# Mutating a minibinder against an anti-anti-sigma factor

The target was an anti-anti-sigma factor from Pseudomonadota.

Target sequence: MLQINPSSDGHRLQIAGEMTIYHAAELREALLAHVPASGSLALDLSAVDEIDSSGVQLLLAFERSARVCGAGLHLAAPSDAVAAALCELGLGAQFAIPCQE

Starting binder sequence: MKKSRIIRLFKELAESFKYLGKSEDDYEVFLILLKNFENLASDMPVDILRELYDVLRENIEEWEKYSPEISDYLKRFKERVERLIEKKLK

Folding the sequences together gives this model.
């Protein structure tokens, strides 16, 4: 299952469930619809139970799209699954994740 | 360390790009992830590096149709993996 829960003020976006290849098209469409036009967006990934390489690819693409628009993106609360995947793919510093090693 | 997981992650990355890659920005994200993946390779044991070498070899021709730039990168990555194997066998 994949759930996308934007805040009413537009400054937070929660993703819950599975950021995997099985949901990748739906996740991509949802992220494209919420690329911030300016300012900063807090991305809440605390309810992400599972993530694979497709989820990480989409997350990085989302971060880059925000930067192109002059906006910032930060991870408010990555789950253990998200943090591990980001560290395994060498993206800890990019997303301010302390990595074991 | 779960080193067979890194080969699985590479295969997943390749499949996700074939499914999702539609734009120049998608290519750029993919190249960033490949470079991160290459940096992780320097710490892999020889048996995992041999498996990675085979996976890279199998993918280079296929990637030519998606991007000659990516294919060229994969060729250089494969050569680096070969050199890493040689160094570890000294």
């Amino acid at each position: 299952m994949l759930q996308i829960n934007p805040s009413s003020d537009g400054h937070r976006l929660q993703i819950a469930g599975e950021m995997t290849i099985y949901h990748a098209a739906e996740l991509r469409e949802a992220l494209l619809a919420h690329v911030p036009a300016s300012g900063s967006l807090a991305l809440d990934l605390s309810a992400v139970d599972e993530i694979d390489s497709s989820g990480v690819q989409l997350l990085l693409a989302f971060e880059r799209s925000a930067r192109v628009c002059g906006a910032g993106l930060h991870l408010a609360a990555p789950s253990d699954a998200v943090a591990a995947a980001l560290c395994e793919l060498g993206l800890g510093a990019q997303f301010a994740i302390p990595c074991q090693e | 360390m779960k080193k067979s997981r890194i080969i699985r992650l590479f295969k997943e990355l390749a499949e996700s790009f074939k499914y999702l890659g539609k734009s120049e920005d998608d290519y750029e994200v993919f190249l960033i992830l490949l470079k991160n993946f290459e940096n992780l390779a320097s710490d892999m044991p020889v048996d995992i590096l041999r498996e990675l070498y085979d996976v890279l070899r199998e993918n280079i021709e296929e990637w030519e149709k998606y991007s000659p730039e990516i294919s060229d990168y994969l060729k250089r990555f494969k050569e680096r993996v070969e050199r890493l194997i040689e160094k570890k066998l000294k």

All structures and binding effects described here were computed, not measured.

## Trial 1

The mutation Ile60→Val shortened a residue in the binder's third helix that had no persistent contact with the target. Predicted binding was on par with the starting design, which remained the incumbent. Valine made no lasting contact either, so the missing methyl group probably mattered little.

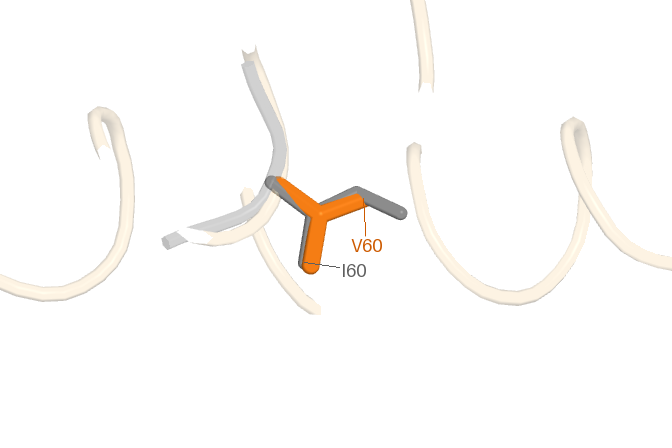
Binder mutation Ile60→Val, with the old side chain gray and the new one orange; target residues, blue in close-ups, are too distant to appear here. Each close-up shows one of several predicted models, with close polar atoms joined by dashes; the description keeps to bonds found in a majority of the models.

## Trial 2

Glu28→Met replaced an acid in the binder's second helix that formed a salt bridge with target Arg64. With this mutation, the modelled complex seemed more loosely bound, and the incumbent stayed. The variant could not be placed reliably, but losing the charge pair was a plausible cause.

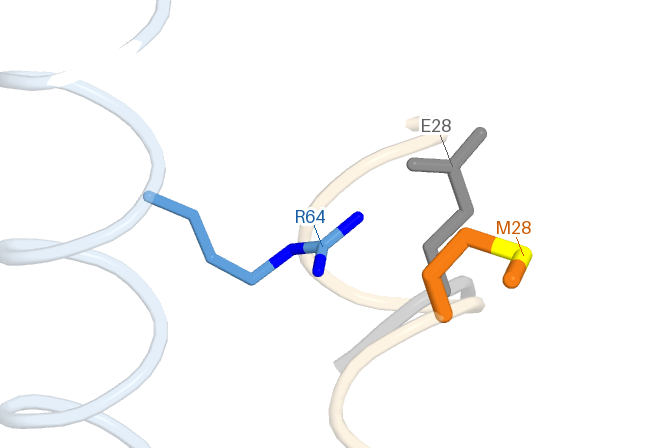
Glu28→Met beside target Arg64.

## Trial 3

Met1→Ile, Phe17→Tyr and Leu33→Arg came together. Binder Met1 had no regular partner, Phe17 grazed target Gln57, and Leu33 lay against target Gln57, Leu60 and Leu91. Relative to the incumbent, the set greatly weakened the predicted association and was dropped. No dependable pose emerged. Putting arginine's charge into a largely hydrophobic patch was the likeliest problem, though that mutation was not isolated.

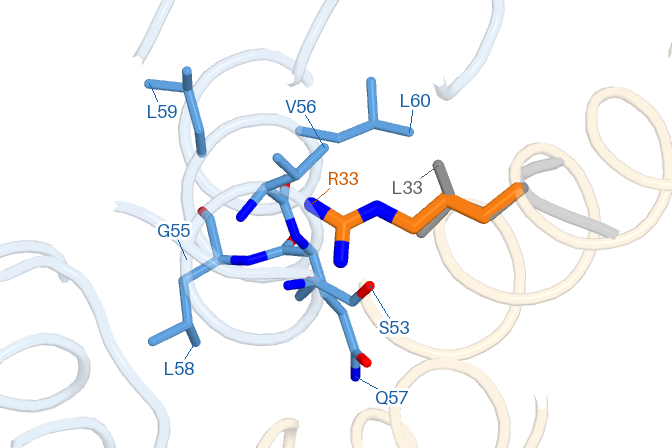
Leu33→Arg overlaid on the earlier design's pose, with target residues including Val56, Gln57 and Leu60.

## Trial 4

Phe17→Tyr and Tyr19→Glu changed two aromatics in the binder's first helix, which respectively brushed target Gln57 and rested on target Ile21. Set against the incumbent, the variant was predicted to be an equivalent binder and was not adopted. Both contacts survived, suggesting that target Ile21 could accept glutamate's methylene groups in place of a ring.

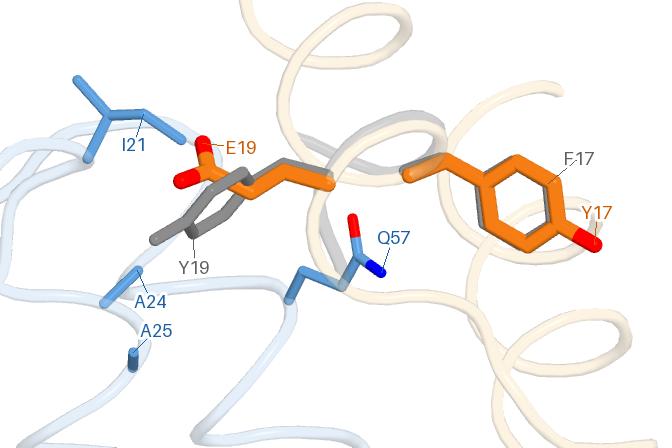
Tyr19→Glu and Phe17→Tyr with target Ile21, Ala24, Ala25 and Gln57.

## Trial 5

Leu13→Ile moved the branch point of a first-helix side chain that lightly touched target Ser53 and Gln57. Put simply, the binder was expected to stick as before, and leucine stayed. Isoleucine kept both light contacts. Elsewhere, target Arg64 gained a salt bridge to binder Asp25 and lost contact with binder Ile32, with no evident net benefit.

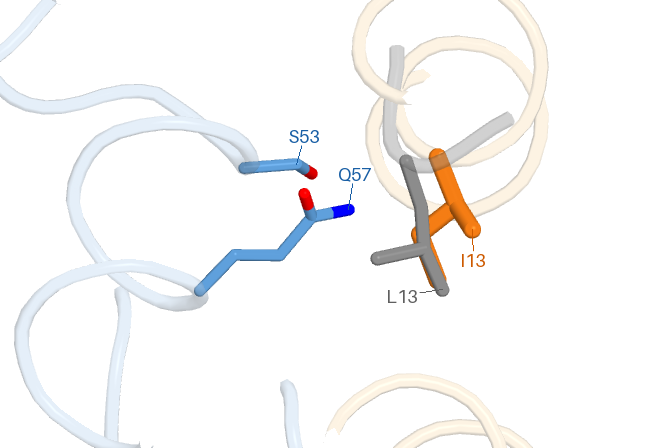
Leu13→Ile with target Ser53 and Gln57.

## Trial 6

Leu9→Phe enlarged a first-helix residue that leaned on target Glu88 and made a backbone hydrogen bond to target Ser53. Computed binding was about level with the incumbent, which was retained. Phenylalanine kept the hydrogen bond and lay against target Ala85 and Leu89 instead, apparently trading one packing arrangement for a comparable one.

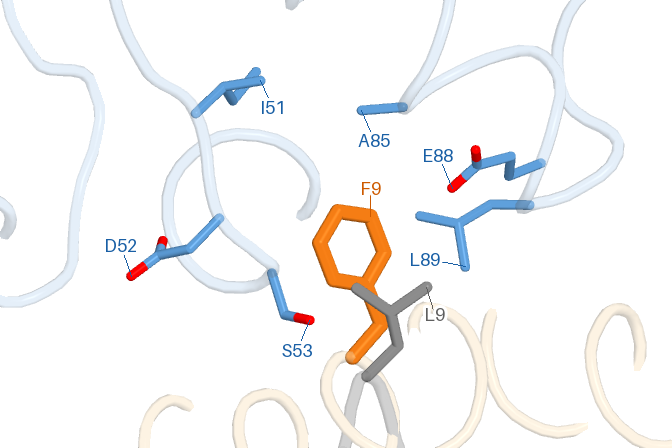
Leu9→Phe among target residues including Ser53, Ala85, Glu88 and Leu89.

## Trial 7

Glu12→Leu removed a first-helix carboxylate that sat near the like charge of target Asp52 and hydrogen-bonded to the backbone of target Ser53. With leucine, the modelled complex seemed about as tightly bound, so the incumbent stood. The new side chain packed against target Ile21 and Asp52. That packing and the relief of repulsion may have only offset the lost hydrogen bond.

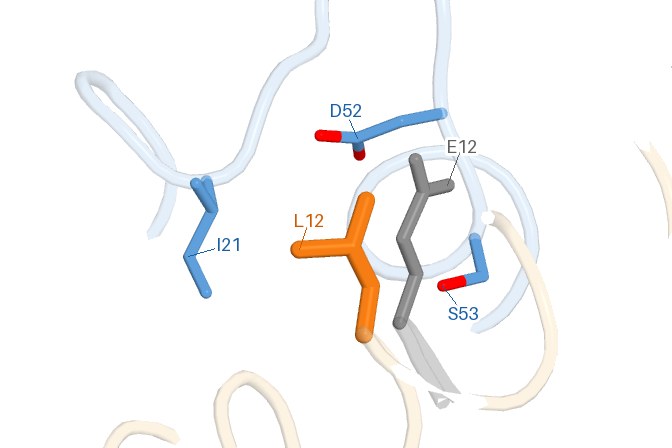
Glu12→Leu with target Ile21, Asp52 and Ser53.

## Trial 8

Asn36→Gln lengthened a second-helix amide that hydrogen-bonded to the backbone of target Leu89 and touched target Gly90. Relative to the incumbent, it strengthened the predicted association and was carried forward. Glutamine gave up the hydrogen bond and settled against target Leu89 and Leu91. Its extra methylene probably helped it cover these leucines.

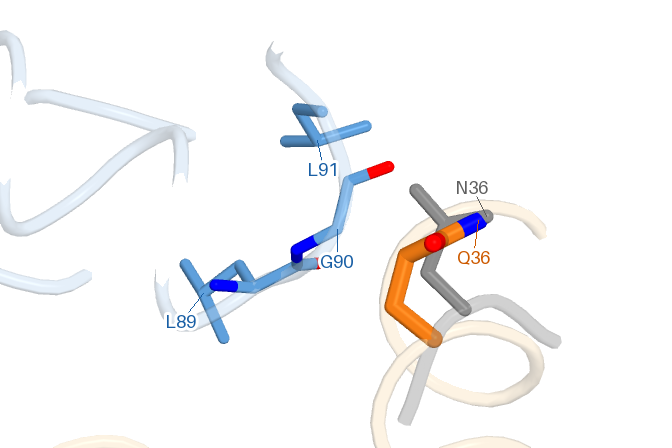
Asn36→Gln with target Leu89, Gly90 and Leu91.

## Trial 9

Leu9→Ser shrank a binder residue that now rested on target Leu89 while still bonding through the backbone to target Ser53. Set against the incumbent, the variant was a weaker predicted binder and was discarded. Serine preserved the hydrogen bond but lost the packing. Since phenylalanine had been tolerated, hydrophobic bulk seemed useful here.

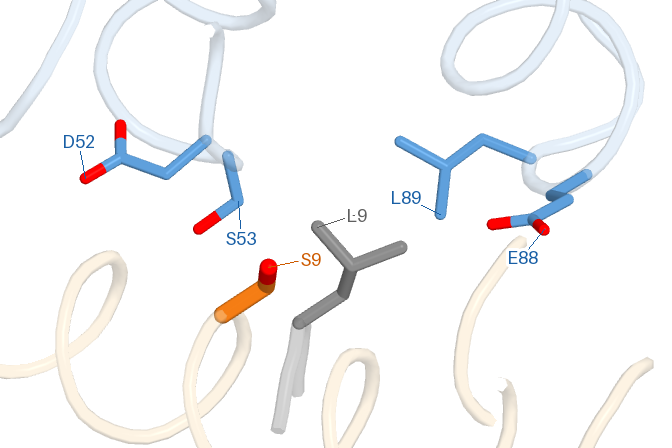
Leu9→Ser with target Asp52, Ser53, Glu88 and Leu89.

## Trial 10

Leu9→Tyr, Phe10→Leu and Leu40→Val were combined. Binder Leu9 contacted target Ser53 and Leu89, Phe10 had no stable target contact, and Leu40 skimmed target Glu88 and Leu89. Put simply, this binder was predicted to stick far less tightly, and it was set aside. Its placement was uncertain, so contacts offered no explanation. A buried tyrosine hydroxyl or a disturbed binder core could have contributed.

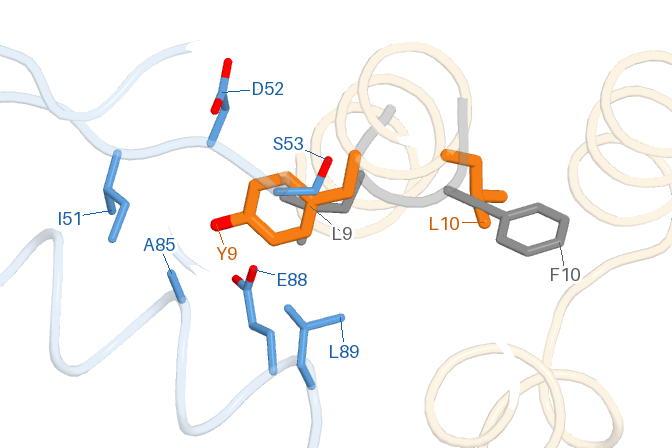
Leu9→Tyr and Phe10→Leu with target residues including Ser53, Ala85 and Leu89.

## Trial 11

Leu40→Asn put an amide where the binder's second helix just reached target Glu88 and Leu89. Predicted binding came out looser than the incumbent's, so leucine was kept. Asparagine grazed only Glu88 of that pair. The lost contact was marginal, so asparagine's poorer helix-forming tendency may also have mattered.

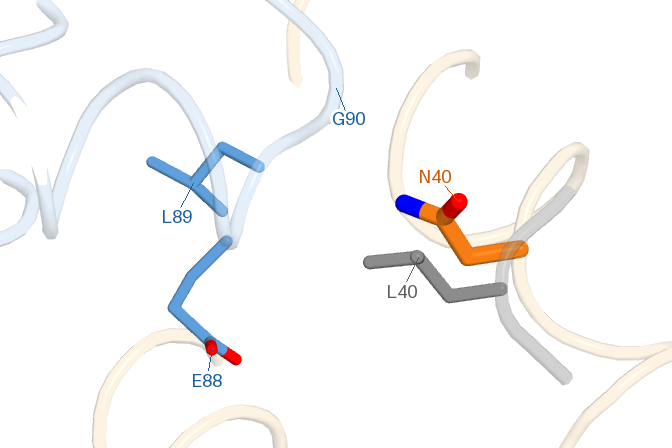
Leu40→Asn with target Glu88, Leu89 and Gly90.

## Trial 12

Asp25→Gln, Val29→Ala and Phe37→Leu all fell on the binder's second helix. Asp25 had no consistent partner, Val29 sat against target Gln57, Leu60 and Ala61, and Phe37 rested on target Leu89. With these mutations, the modelled complex seemed more tightly bound, and the variant became the incumbent.

Binder Gln25 now lay along target Arg64, Ser65 and Val68. Binder Ala29 kept contact with target Leu60 and Ala61, while binder Leu37 only brushed target Leu89. Wider coverage of the target helix, perhaps with a closer fit at alanine, could explain the gain, but the mutations were not separated.

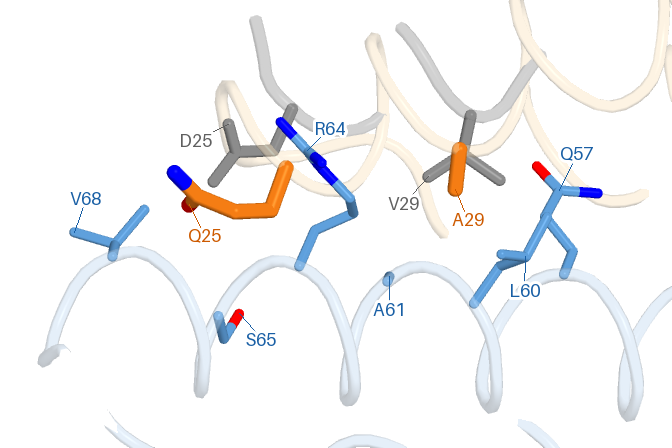
Val29→Ala and Asp25→Gln with target Gln57, Leu60, Ala61, Arg64, Ser65 and Val68.

## Trial 13

Leu13→Asp, Phe17→Ile and Gln25→His followed. Binder Leu13 packed against target Ser53 and Gln57, with a backbone hydrogen bond to the latter. Binder Phe17 grazed the same glutamine, and Gln25 covered target Arg64, Ser65 and Val68. Relative to the incumbent, the trio sharply weakened the computed association and was rejected. There was no trustworthy pose, though burying aspartate's charge was a reasonable suspect.

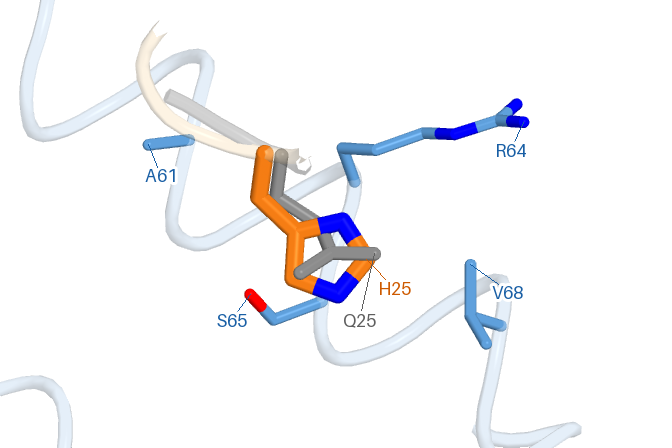
Gln25→His with target Ala61, Arg64, Ser65 and Val68.

## Trial 14

Phe17→Ile was paired with Gln36→Arg. Binder Phe17 lightly touched target Gln57, and Gln36 lay on target Leu89 and Leu91. Set against the incumbent, the variant was a stronger predicted binder and replaced it. Binder Ile17 had no lasting target contact, Arg36 retained both leucines, and Leu9 regained its backbone hydrogen bond to target Ser53. Arginine's long aliphatic stem may have suited the leucines while leaving its charge exposed, but either mutation could have been responsible.

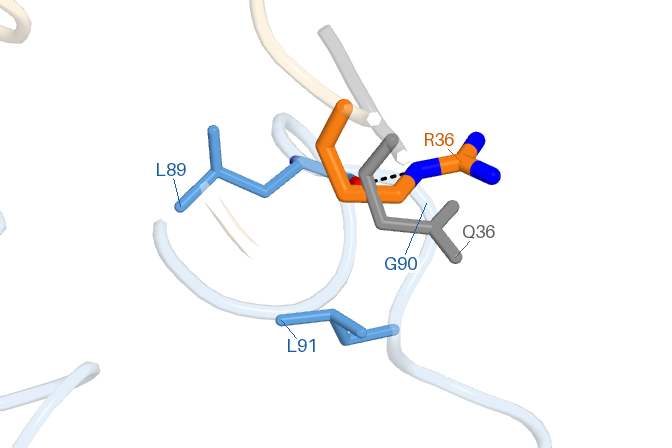
Gln36→Arg with target Leu89, Gly90 and Leu91.

## Trial 15

Asp26→Glu, Glu28→Leu and Arg36→Leu altered three charged second-helix residues. Binder Asp26 had a salt bridge to target Arg28 and a backbone hydrogen bond to target Gln57. Binder Glu28 paired with target Arg64, and Arg36 covered target Leu89 and Leu91. Put simply, the variant was expected to stick much less tightly, and the incumbent stayed.

Binder Glu26 preserved both polar interactions. Binder Leu28 touched target Arg64 without a salt bridge, however, and Leu36 held only target Leu91. Those losses were plausible causes, the first echoing trial 2.

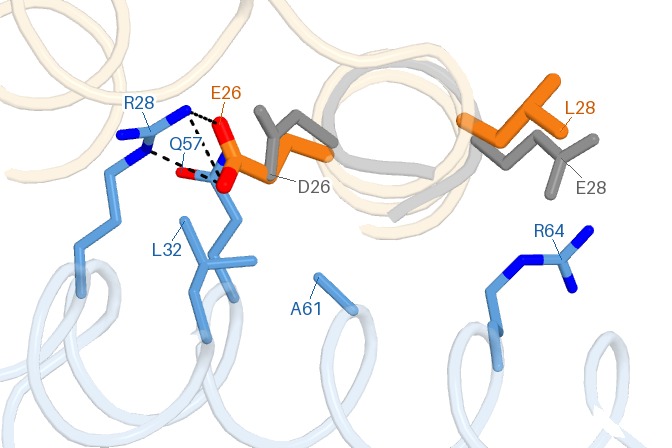
Asp26→Glu and Glu28→Leu with target residues including Arg28, Gln57, Ala61 and Arg64.

## Trial 16

Glu12→Asp, Tyr19→Phe and Gln25→Met were tried together. Binder Glu12 sat against target Asp52 and hydrogen-bonded to target Ser53, Tyr19 skimmed target Ile21 and Arg28, and Gln25 lay along target Arg64, Ser65 and Val68. Predicted binding was far looser than the incumbent's, and none was kept. No reliable pose was available. The shorter aspartate might have lost the hydrogen bonds while retaining the repulsion.

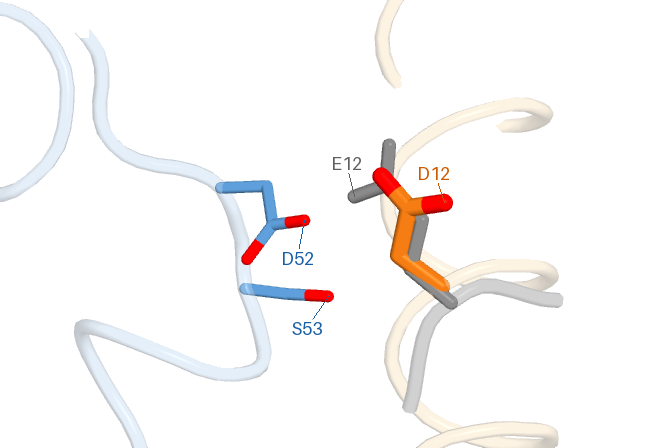
Glu12→Asp with target Asp52 and Ser53.

## Trial 17

Leu9→Phe, Leu13→Ala and Glu28→Lys came next. Both binder leucines made backbone hydrogen bonds to target Ser53, Leu13 also packed against target Ser53 and Gln57, and Glu28 paired with target Arg64. With these mutations, the modelled complex seemed more loosely bound, so the incumbent held.

The backbone bonds persisted, and binder Phe9 reached target Ser53 and Leu89. Binder Ala13 lost the packing, while Lys28 lay against target Arg64. Exchanging a salt bridge for neighbouring positive charges probably contributed.

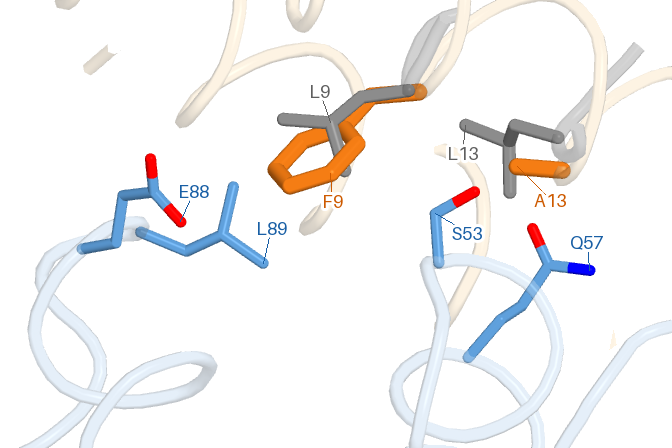
Leu9→Phe and Leu13→Ala with target Ser53, Gln57, Glu88 and Leu89.

## Trial 18

Arg8→Tyr, Glu12→Ala and Leu33→Val spanned both interface helices. Binder Arg8 had no regular target contact, Glu12 hydrogen-bonded to target Ser53 beside target Asp52, and Leu33 rested on target Val56, Gln57 and Leu60. Relative to the incumbent, the set strengthened the predicted association and was carried forward.

Binder Tyr8 hydrogen-bonded to target Glu50 and joined binder Ala12 and Leu9 against target Asp52. Binder Val33 kept target Val56 and Gln57, and binder Arg36 gained a hydrogen bond to the backbone of target Gly90. New contacts and less repulsion at the acidic loop may have worked together, since removing the charge with leucine in trial 7 had not sufficed.

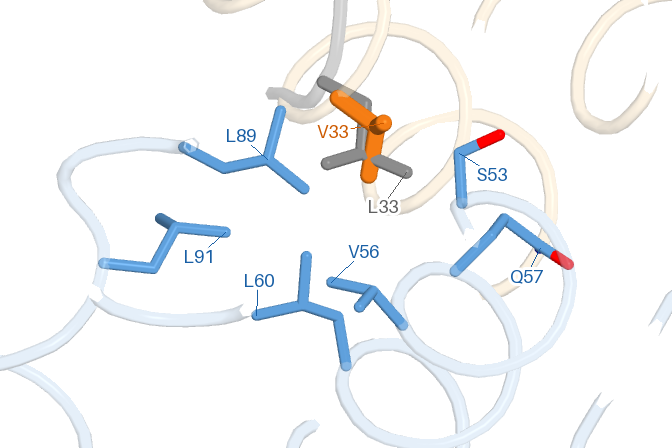
Leu33→Val with target Ser53, Val56, Gln57, Leu60, Leu89 and Leu91.

## Trial 19

Ala14→Val and Ser16→Ala changed the binder's first helix, where Ala14 had no persistent target contact and Ser16 touched target Ser54. Set against the incumbent, the variant was a weaker predicted binder and was not kept. Binder Val14 stayed off the target and Ala16 still met target Ser54, so local contacts did not explain the result. Hydrogen bonds from binder Tyr8 to target Glu50 and binder Asp26 to target Gln57 disappeared, suggesting a shift in the helices.

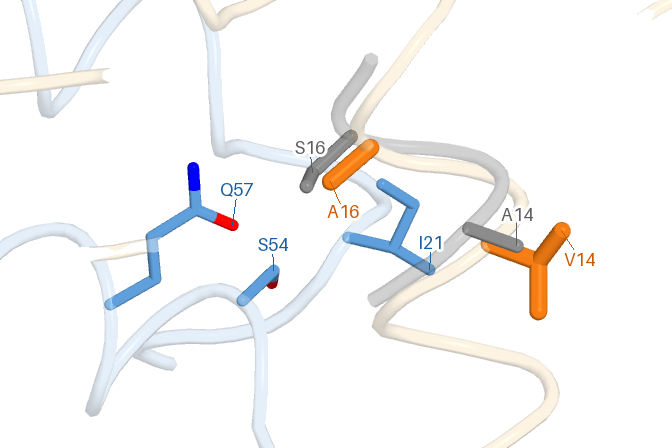
Ser16→Ala and Ala14→Val with target Ile21, Ser54 and Gln57.

## The final design and what the predictions favored

The best design came from trial 18 and was predicted to bind far better than the start. It carried Arg8→Tyr, Glu12→Ala, Phe17→Ile, Asp25→Gln, Val29→Ala, Leu33→Val, Asn36→Arg (by way of glutamine) and Phe37→Leu.

Final binder sequence: MKKSRIIYLFKALAESIKYLGKSEQDYEAFLIVLKRLENLASDMPVDILRELYDVLRENIEEWEKYSPEISDYLKRFKERVERLIEKKLK

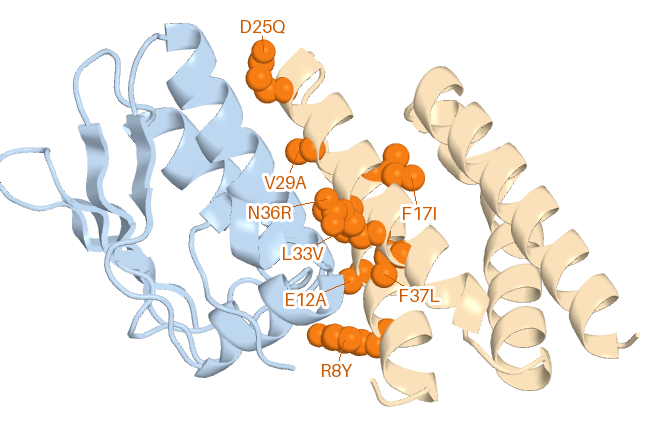
The final complex, with the target pale blue, the binder pale orange and side chains that differ from the start as orange spheres.

Two binder helices carried the modelled interface. On the first, the predictions favored neutral side chains facing target Glu50 and Asp52: a hydrogen-bonding tyrosine at binder position 8 and alanine at 12. They also favored hydrophobic bulk at 9 and 13, near target Ser53, while binder Arg5 paired with target Glu88.

On the second helix, they favored acids at 26 and 28, opposite target Arg28 and Arg64 respectively, and glutamine at 25 reaching target Val68. Compact nonpolar residues at 29 and 33 suited the target helix around Gln57. A long, polar-tipped side chain at 36 suited target Leu89 and Leu91, with binder leucines at 37 and 40 nearby.

Single mutations supported lengthening the residue at binder position 36, and argued against losing the acid at 28 or placing small polar residues at 9 or 40. The other preferences, including avoiding charge at 13 and 33, were less certain because they rested on combined mutations or on contacts alone.